Antibody mutants against a Campylobacter WGR domain-containing protein

The target is a WGR domain-containing protein from Campylobacter, possibly a single domain of it: MSFIILHKTMQNHHIRYYSLELSATLFGEFIVKRTYGNVRFKSFTGQKINSFTNYKEAKQFFETMKNKKIRRGYNLPNHNI

The starting antibody Fv, numbered sequentially along each chain, is: VH: EVKLLESGPGLVAPSESLSITCTISGFSLTSSSFSWIRQPPGKGLEWLGVIKSDGDTRFNSLFKSRLSITRDNSKSQVFLEMDSLQTDDTAMYYCAKGNLSSLKIYWGQGTSVTVSS VL: EIVMTQSPKFMSTSIGDRVNITCKATQNVRESVTWYQQKPGQSPQALIFLADVRYTGVPARFTGSGSGTDFTLTINNVKSEDLADYFCLQTRDLLVTFGSGTKLEIK

Modelled complex:
């Protein structure tokens, strides 16, 4: 299973987060849930869910989305992850 | 409308084997994954294992040595086999199917299995 | 093994009330928690997956929350049809374990 949370400090000094979680279902299928918002608020701004029949496809999607956000200026808030 | 129906022996003697058939109608098996779940009397649900659309299986480690899950797509059936039953294997046994693209889950009505002398 | 402990085991409530059912995992399961409803004489029906995402057709009065080890199913504006047993389960690492269950009765 994979999980990461990324932050980006915006020009107005607000911090946005972007989390990705790769999970299995009761049926041995895989879901990537992406949740994003502003760290200042309790509620997320948005959420996207993608499903996959095998782990390799789910992991590739997870890594692709993670790397895309890193290229747009998102960073790990914790270096031990 | 997708329907799943479990059919099993009802009563099994200790140390004997259990065979349950899940018959599916209203849906093609070739792209589907199926789980077997049981519920002992007065207890919660226990996951037994899964057979995936490609034929791969995964089993709960507590039961792995005693379980077999197979499928016959031409008969629209999925099978659970369990060996060496004991009284604590008494439970309601369910088959279930998921569809993540529609976010629907289909459960059978269950079949009761009692392990008793 | 990851154990899922639910509380309360039993709850009696009135129509229109708000009910919270909790589930605690012995290890961090992140958001990999699903909530099921089982009405008397029926098979289980899924309500919430990934801690806070409703399955299609589930009324908005059912909400899920939590991450890590502590999870809550909230039922707002309880209706008579909500008489059921409620279970959590976790699916971290392709291993599935269910909680002990909570019986909800309506006064």

All structures and binding outcomes here are computed predictions, and none has been measured experimentally.

Mutant 1. With light-chain S32R and D52E, predicted affinity falls. Both mutations lengthen side chains, in CDR-L1 and CDR-L2 respectively, but neither the starting design nor the mutant docks convincingly, so no contact can explain the result. The starting design remains the parent.

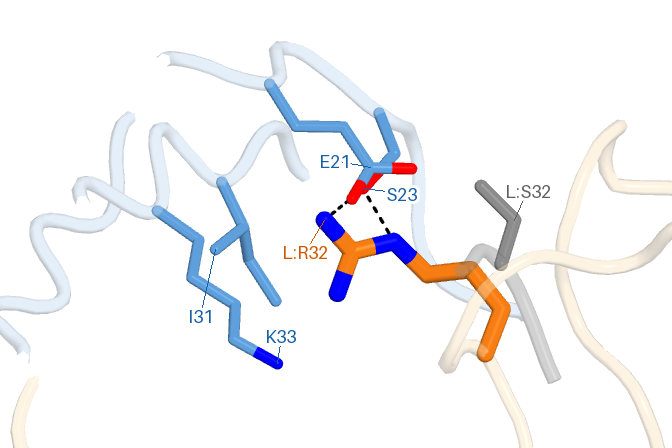
Light-chain S32R near target Glu21, Ser23, Ile31 and Lys33, with the old side chain gray, the new one orange and target residues blue. Each close-up shows one of several predicted models, with close polar atoms joined by dashes; a bond that most other predictions lack is treated as absent in the text.

Mutant 2. Heavy-chain S35Y and light-chain E31W are together expected to reduce affinity. They put large aromatic rings into CDR-H1 and CDR-L1, yet the placement stays too uncertain to show whether bulk is the cause. Neither is kept.

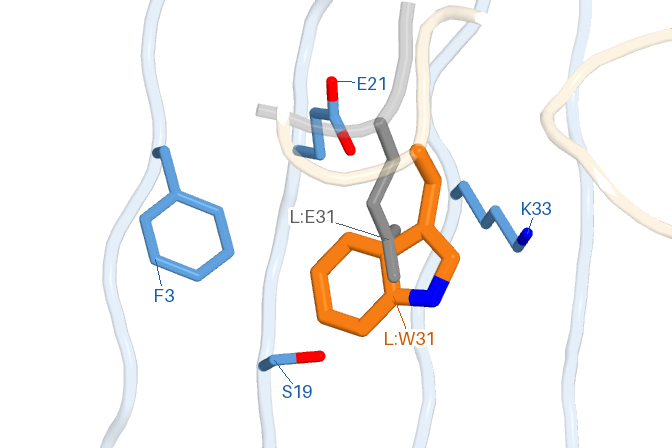
Light-chain E31W with target Phe3, Ser19, Glu21 and Lys33.

Mutant 3. Light-chain R30T and L94S lower predicted affinity. Small hydroxyl-bearing residues replace a charge in CDR-L1 and a hydrophobic group in CDR-L3. Again there is no reliable complex to interpret, and the parent stands.

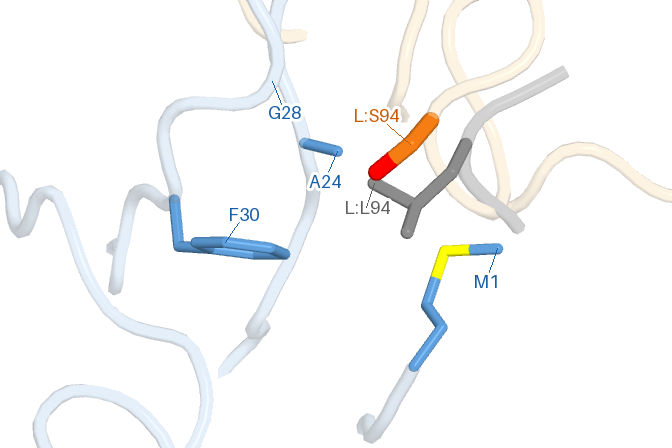
Light-chain L94S with target Met1, Ala24, Gly28 and Phe30.

Mutant 4. Heavy-chain S33R with light-chain F49I leaves predicted affinity about level. Where the parent has no defined contacts, Arg33 in CDR-H1 lies against target Phe27 and Glu29 and hydrogen-bonds to the backbones of target Phe27, Gly28 and Thr53. Framework Ile49 finds no lasting partner. The new contacts bring no net gain, and the pair is dropped.

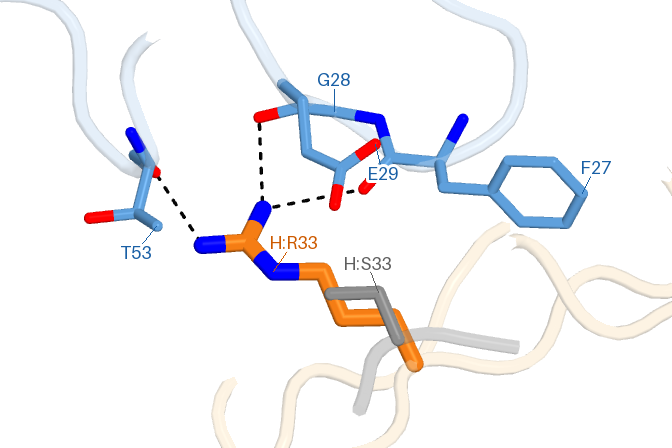
Heavy-chain S33R with target Phe27, Gly28, Glu29 and Thr53.

Mutant 5. On introducing heavy-chain S101E and I105E, both in CDR-H3, predicted affinity rises sharply. The uncertain docking gives way to an interface in which Glu105 rests against target Phe27, while Glu101 makes no persistent contact. Neither forms a salt bridge with the target, so the contacts hardly explain the size of the gain; an effect on the shape of CDR-H3 is possible. This mutant becomes the parent.

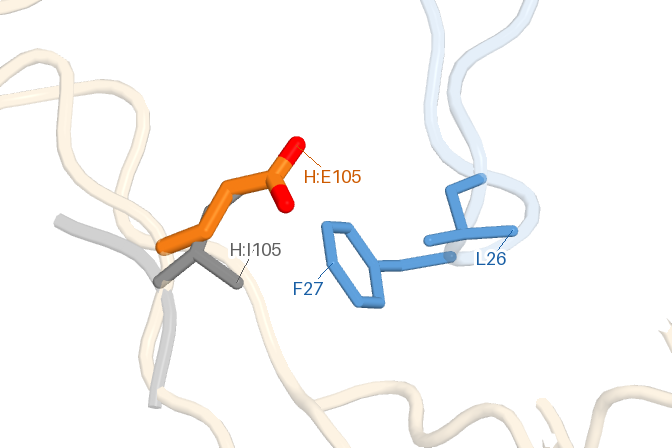
Heavy-chain I105E with target Leu26 and Phe27.

Mutant 6. Heavy-chain L100V plus light-chain S32T is expected to reduce affinity. Leu100 in CDR-H3 touches target Glu29, Ile31 and Ser51, and the shorter valine loses Glu29. Light-chain Ser32 hydrogen-bonds to target Glu21 and Ser23, whereas threonine merely leans on Ser23. A backbone hydrogen bond between light-chain Thr91 and target Ala24 also disappears. Threonine's extra methyl may disturb this polar patch, though either mutation could be responsible. Both are discarded.

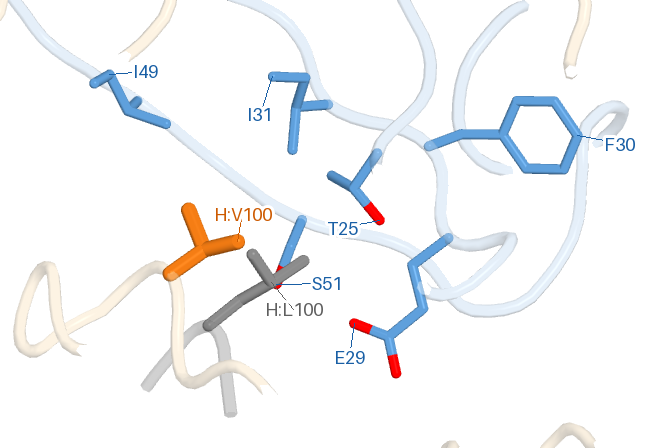
Heavy-chain L100V with target Thr25, Glu29, Phe30, Ile31, Ile49 and Ser51.

Mutant 7. Heavy-chain K52R and L100K raise predicted affinity. In CDR-H2, Lys52 only grazes target Gly28, Phe30 and Thr53, while arginine settles against Gly28, whose lack of a side chain may admit a close approach. Lys100 trades leucine's packing for a hydrogen bond from its backbone to target Ser51 and a contact with Thr53. Their separate contributions are unknown, and both pass into the new parent.

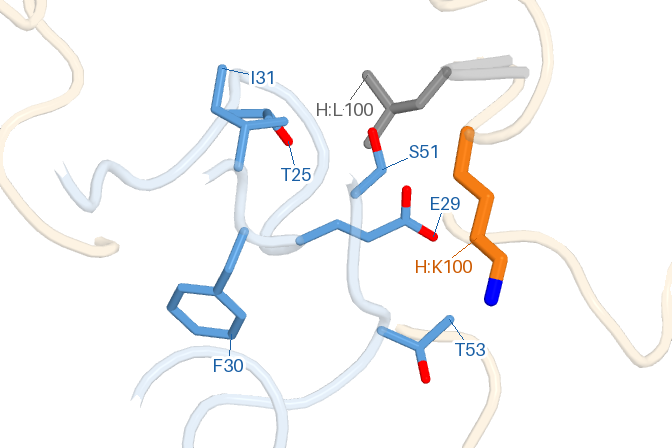
Heavy-chain L100K with target Thr25, Glu29, Phe30, Ile31, Ser51 and Thr53.

Mutant 8. With heavy-chain K104R and light-chain R30E, predicted affinity falls steeply. Position 104 in CDR-H3 makes no stable contact with either side chain. Light-chain Arg30, however, lies against target Phe3 and forms a salt bridge with Glu21, and glutamate loses both, ending up at target Tyr55. Repulsion from Glu21 is a plausible cause. The parent is retained.

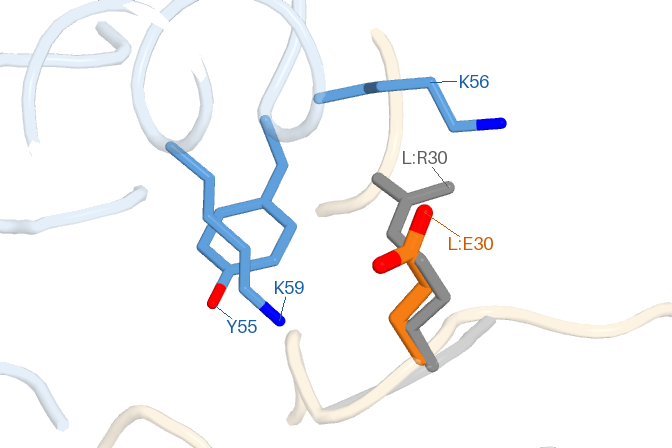
Light-chain R30E with target Tyr55, Lys56 and Lys59, the old binder overlaid on the new pose.

Mutant 9. Light-chain R30H alone is expected to enhance affinity. Histidine gives up the salt bridge to target Glu21 but keeps the contact with Phe3. Elsewhere, the light-chain Ser32 backbone gains a hydrogen bond to target Glu21, light-chain Arg92 pairs backbone to backbone with target Met1, and heavy-chain Val50 meets target Gly28. The compact ring seems to let its neighbors seat more closely, outweighing the lost ion pair. The mutation is carried forward.

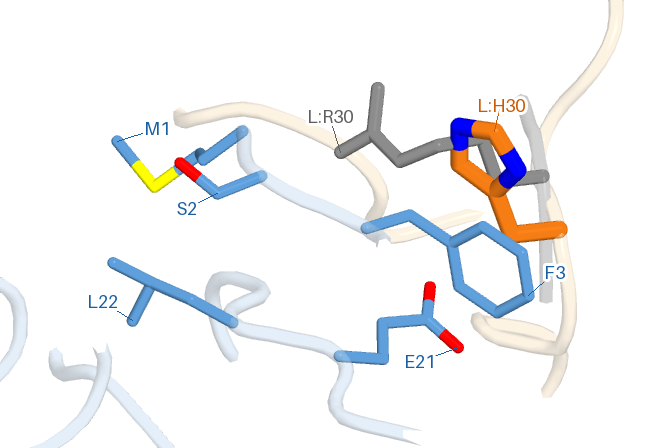
Light-chain R30H with target Met1, Ser2, Phe3, Glu21 and Leu22.

Mutant 10. Predicted affinity falls with light-chain R92L. This CDR-L3 position loses its backbone hydrogen bond to target Met1, and leucine only brushes Met1 and Ala24. Heavy-chain Val50 leaves target Gly28, although heavy-chain Lys100 gains a contact with target Thr53. Since leucine has the same backbone groups, the side chain probably matters by positioning the loop. Arg92 stays.

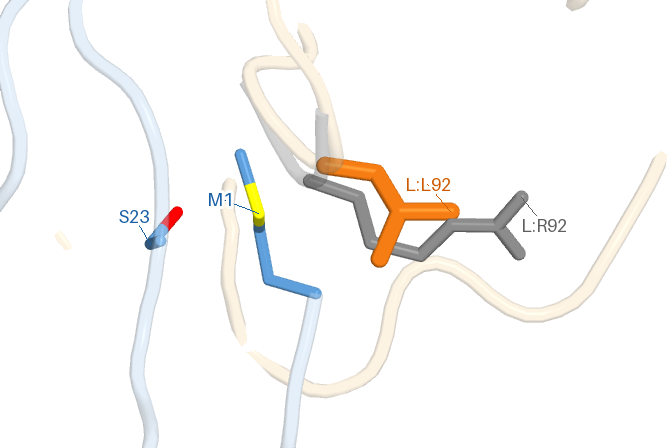
Light-chain R92L with target Met1 and Ser23.

Mutant 11. Heavy-chain S31L has no appreciable effect on predicted affinity. Serine and leucine alike only skim target Glu29 from CDR-H1, suggesting that added hydrophobic surface has little to cover here. The parent is unchanged.

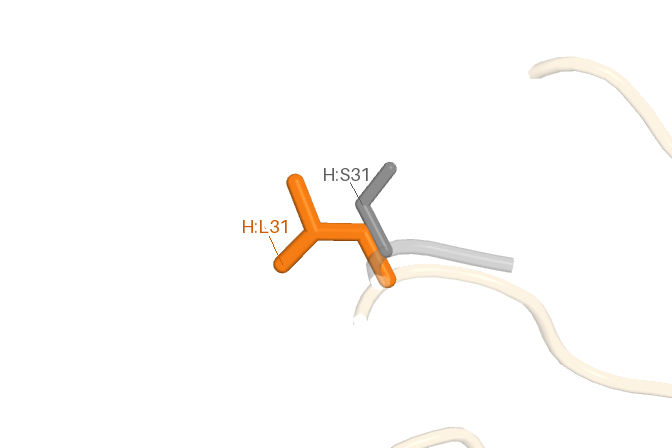
Heavy-chain S31L, with no target residue near enough to be drawn.

Mutant 12. Heavy-chain R52S and K100N are expected to reduce affinity greatly. Ser52 cannot maintain arginine's contact with target Gly28. Asn100 hydrogen-bonds to target Glu29 and Ser51, replacing lysine's backbone bond and packing at Ser51. Heavy-chain Ser33 loses its hold on target Phe27 and Glu29, and new contacts of heavy-chain Ile37 with target Leu26 and light-chain Leu94 with target Met1 apparently cannot compensate. Lost reach or lost positive charge could be responsible, and neither mutation is adopted.

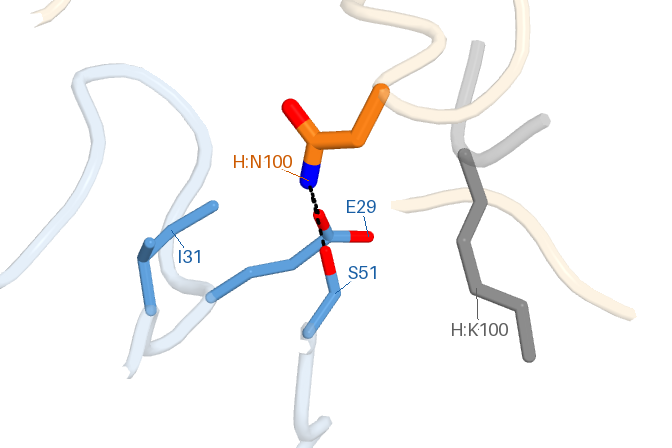
Heavy-chain K100N with target Glu29, Ile31 and Ser51, the old binder overlaid on the new pose.

Mutant 13. After light-chain D52W, predicted affinity is essentially unchanged. Aspartate's salt bridge to target Lys33 is exchanged for tryptophan packing against target Phe44. Light-chain Glu31 now rests on target Lys33, and light-chain Leu94 on target Met1. The packing appears to offset the lost ion pair, and the parent keeps Asp52.

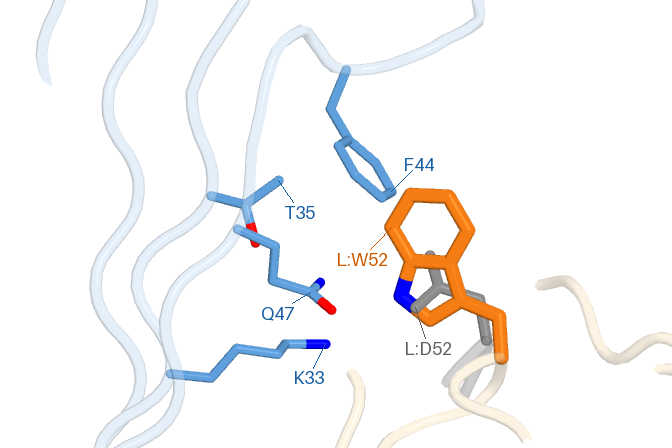
Light-chain D52W with target Lys33, Thr35, Phe44 and Gln47.

Mutant 14. Light-chain H30E causes a large fall in predicted affinity. The residue leaves target Phe3 for Tyr55, heavy-chain Val50 and Arg52 come away from target Gly28, and light-chain Arg92 loses its bond to target Met1. Glutamate alone thus suffices for a loss like that of mutant 8, consistent with repulsion from target Glu21. His30 is kept.

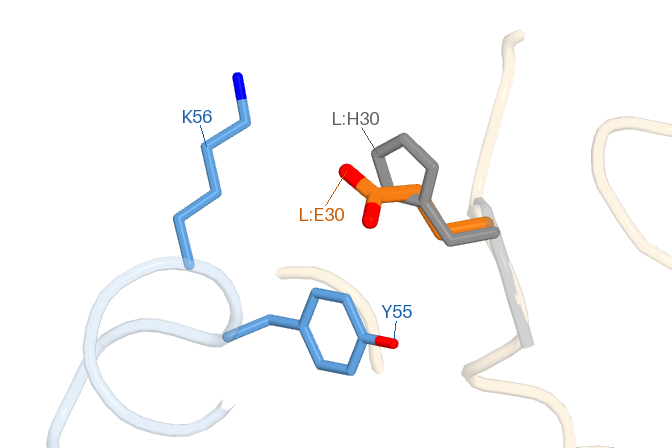
Light-chain H30E with target Tyr55 and Lys56, the old binder overlaid on the new pose.

Mutant 15. When light-chain H30E is combined with S32V, predicted affinity falls heavily. Glu30 again leaves target Phe3, and Val32, lacking a hydroxyl, loses serine's bonds to target Glu21 and Ser23; both meet target Tyr55 as the antibody shifts. Heavy-chain Ser33 and Ser35 lose packing on target Leu26, Phe27 and Glu29. In return, heavy-chain Trp47 bonds to the target Leu26 backbone, and heavy-chain Lys100 gains a salt bridge to target Glu29 and touches Ile31. H30E already causes a large fall by itself, so valine's share is unclear. The parent stands.

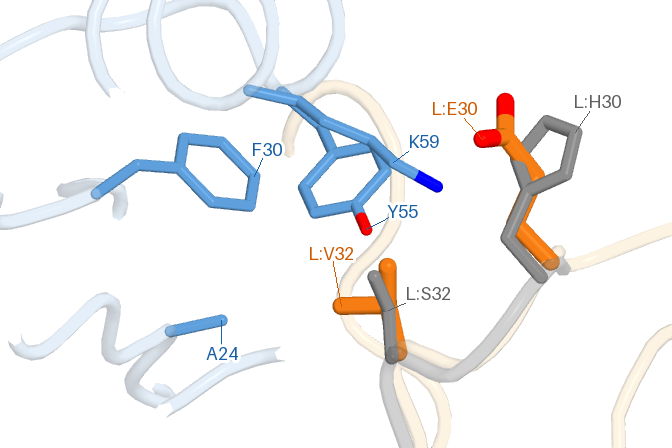
Light-chain S32V and H30E with target Ala24, Phe30, Tyr55 and Lys59, the old binder overlaid on the new pose.

The best design is mutant 9, carrying heavy-chain K52R, L100K, S101E and I105E and light-chain R30H. Its interface is confidently modelled, and its predicted affinity is far above that of the start: VH: EVKLLESGPGLVAPSESLSITCTISGFSLTSSSFSWIRQPPGKGLEWLGVIRSDGDTRFNSLFKSRLSITRDNSKSQVFLEMDSLQTDDTAMYYCAKGNKESLKEYWGQGTSVTVSS VL: EIVMTQSPKFMSTSIGDRVNITCKATQNVHESVTWYQQKPGQSPQALIFLADVRYTGVPARFTGSGSGTDFTLTINNVKSEDLADYFCLQTRDLLVTFGSGTKLEIK

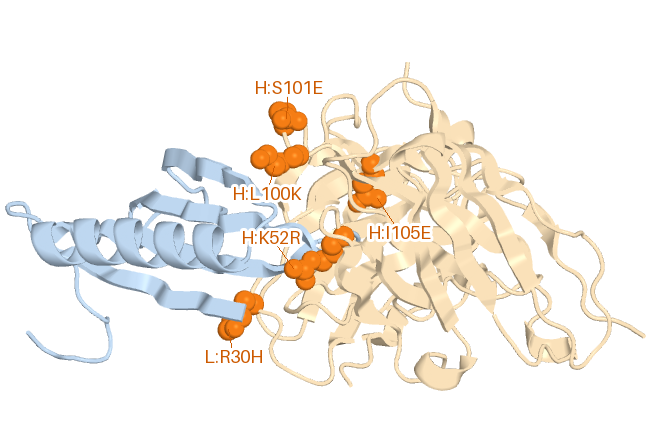
The final complex, with the target pale blue, the binder pale orange and side chains that differ from the start as orange spheres.

The predictions favor a binder that encloses the target's Leu26–Phe27 loop. Target Leu26 sits among hydrophobic heavy-chain Trp47 and Trp107 and light-chain Leu89 and Phe98, while target Phe27 meets heavy-chain Ser33, Ser35, Val50, Ala96 and Glu105. On the heavy chain, the favored residues are glutamates at 101 and 105 and long basic side chains at 52 and 100, beside target Gly28 and Ser51, though these are tested only in pairs.

On the light chain, the predictions favor histidine at 30 against target Phe3, a small hydroxyl at 32 for target Glu21 and Ser23, and Thr91 and Arg92 for backbone bonds to target Ala24 and Met1. Position 52 accepts either an acid facing target Lys33 or an aromatic ring facing Phe44. The predictions argue most strongly against glutamate at light-chain 30, and also against leucine at light-chain 92 and shortening heavy-chain 52 and 100 together.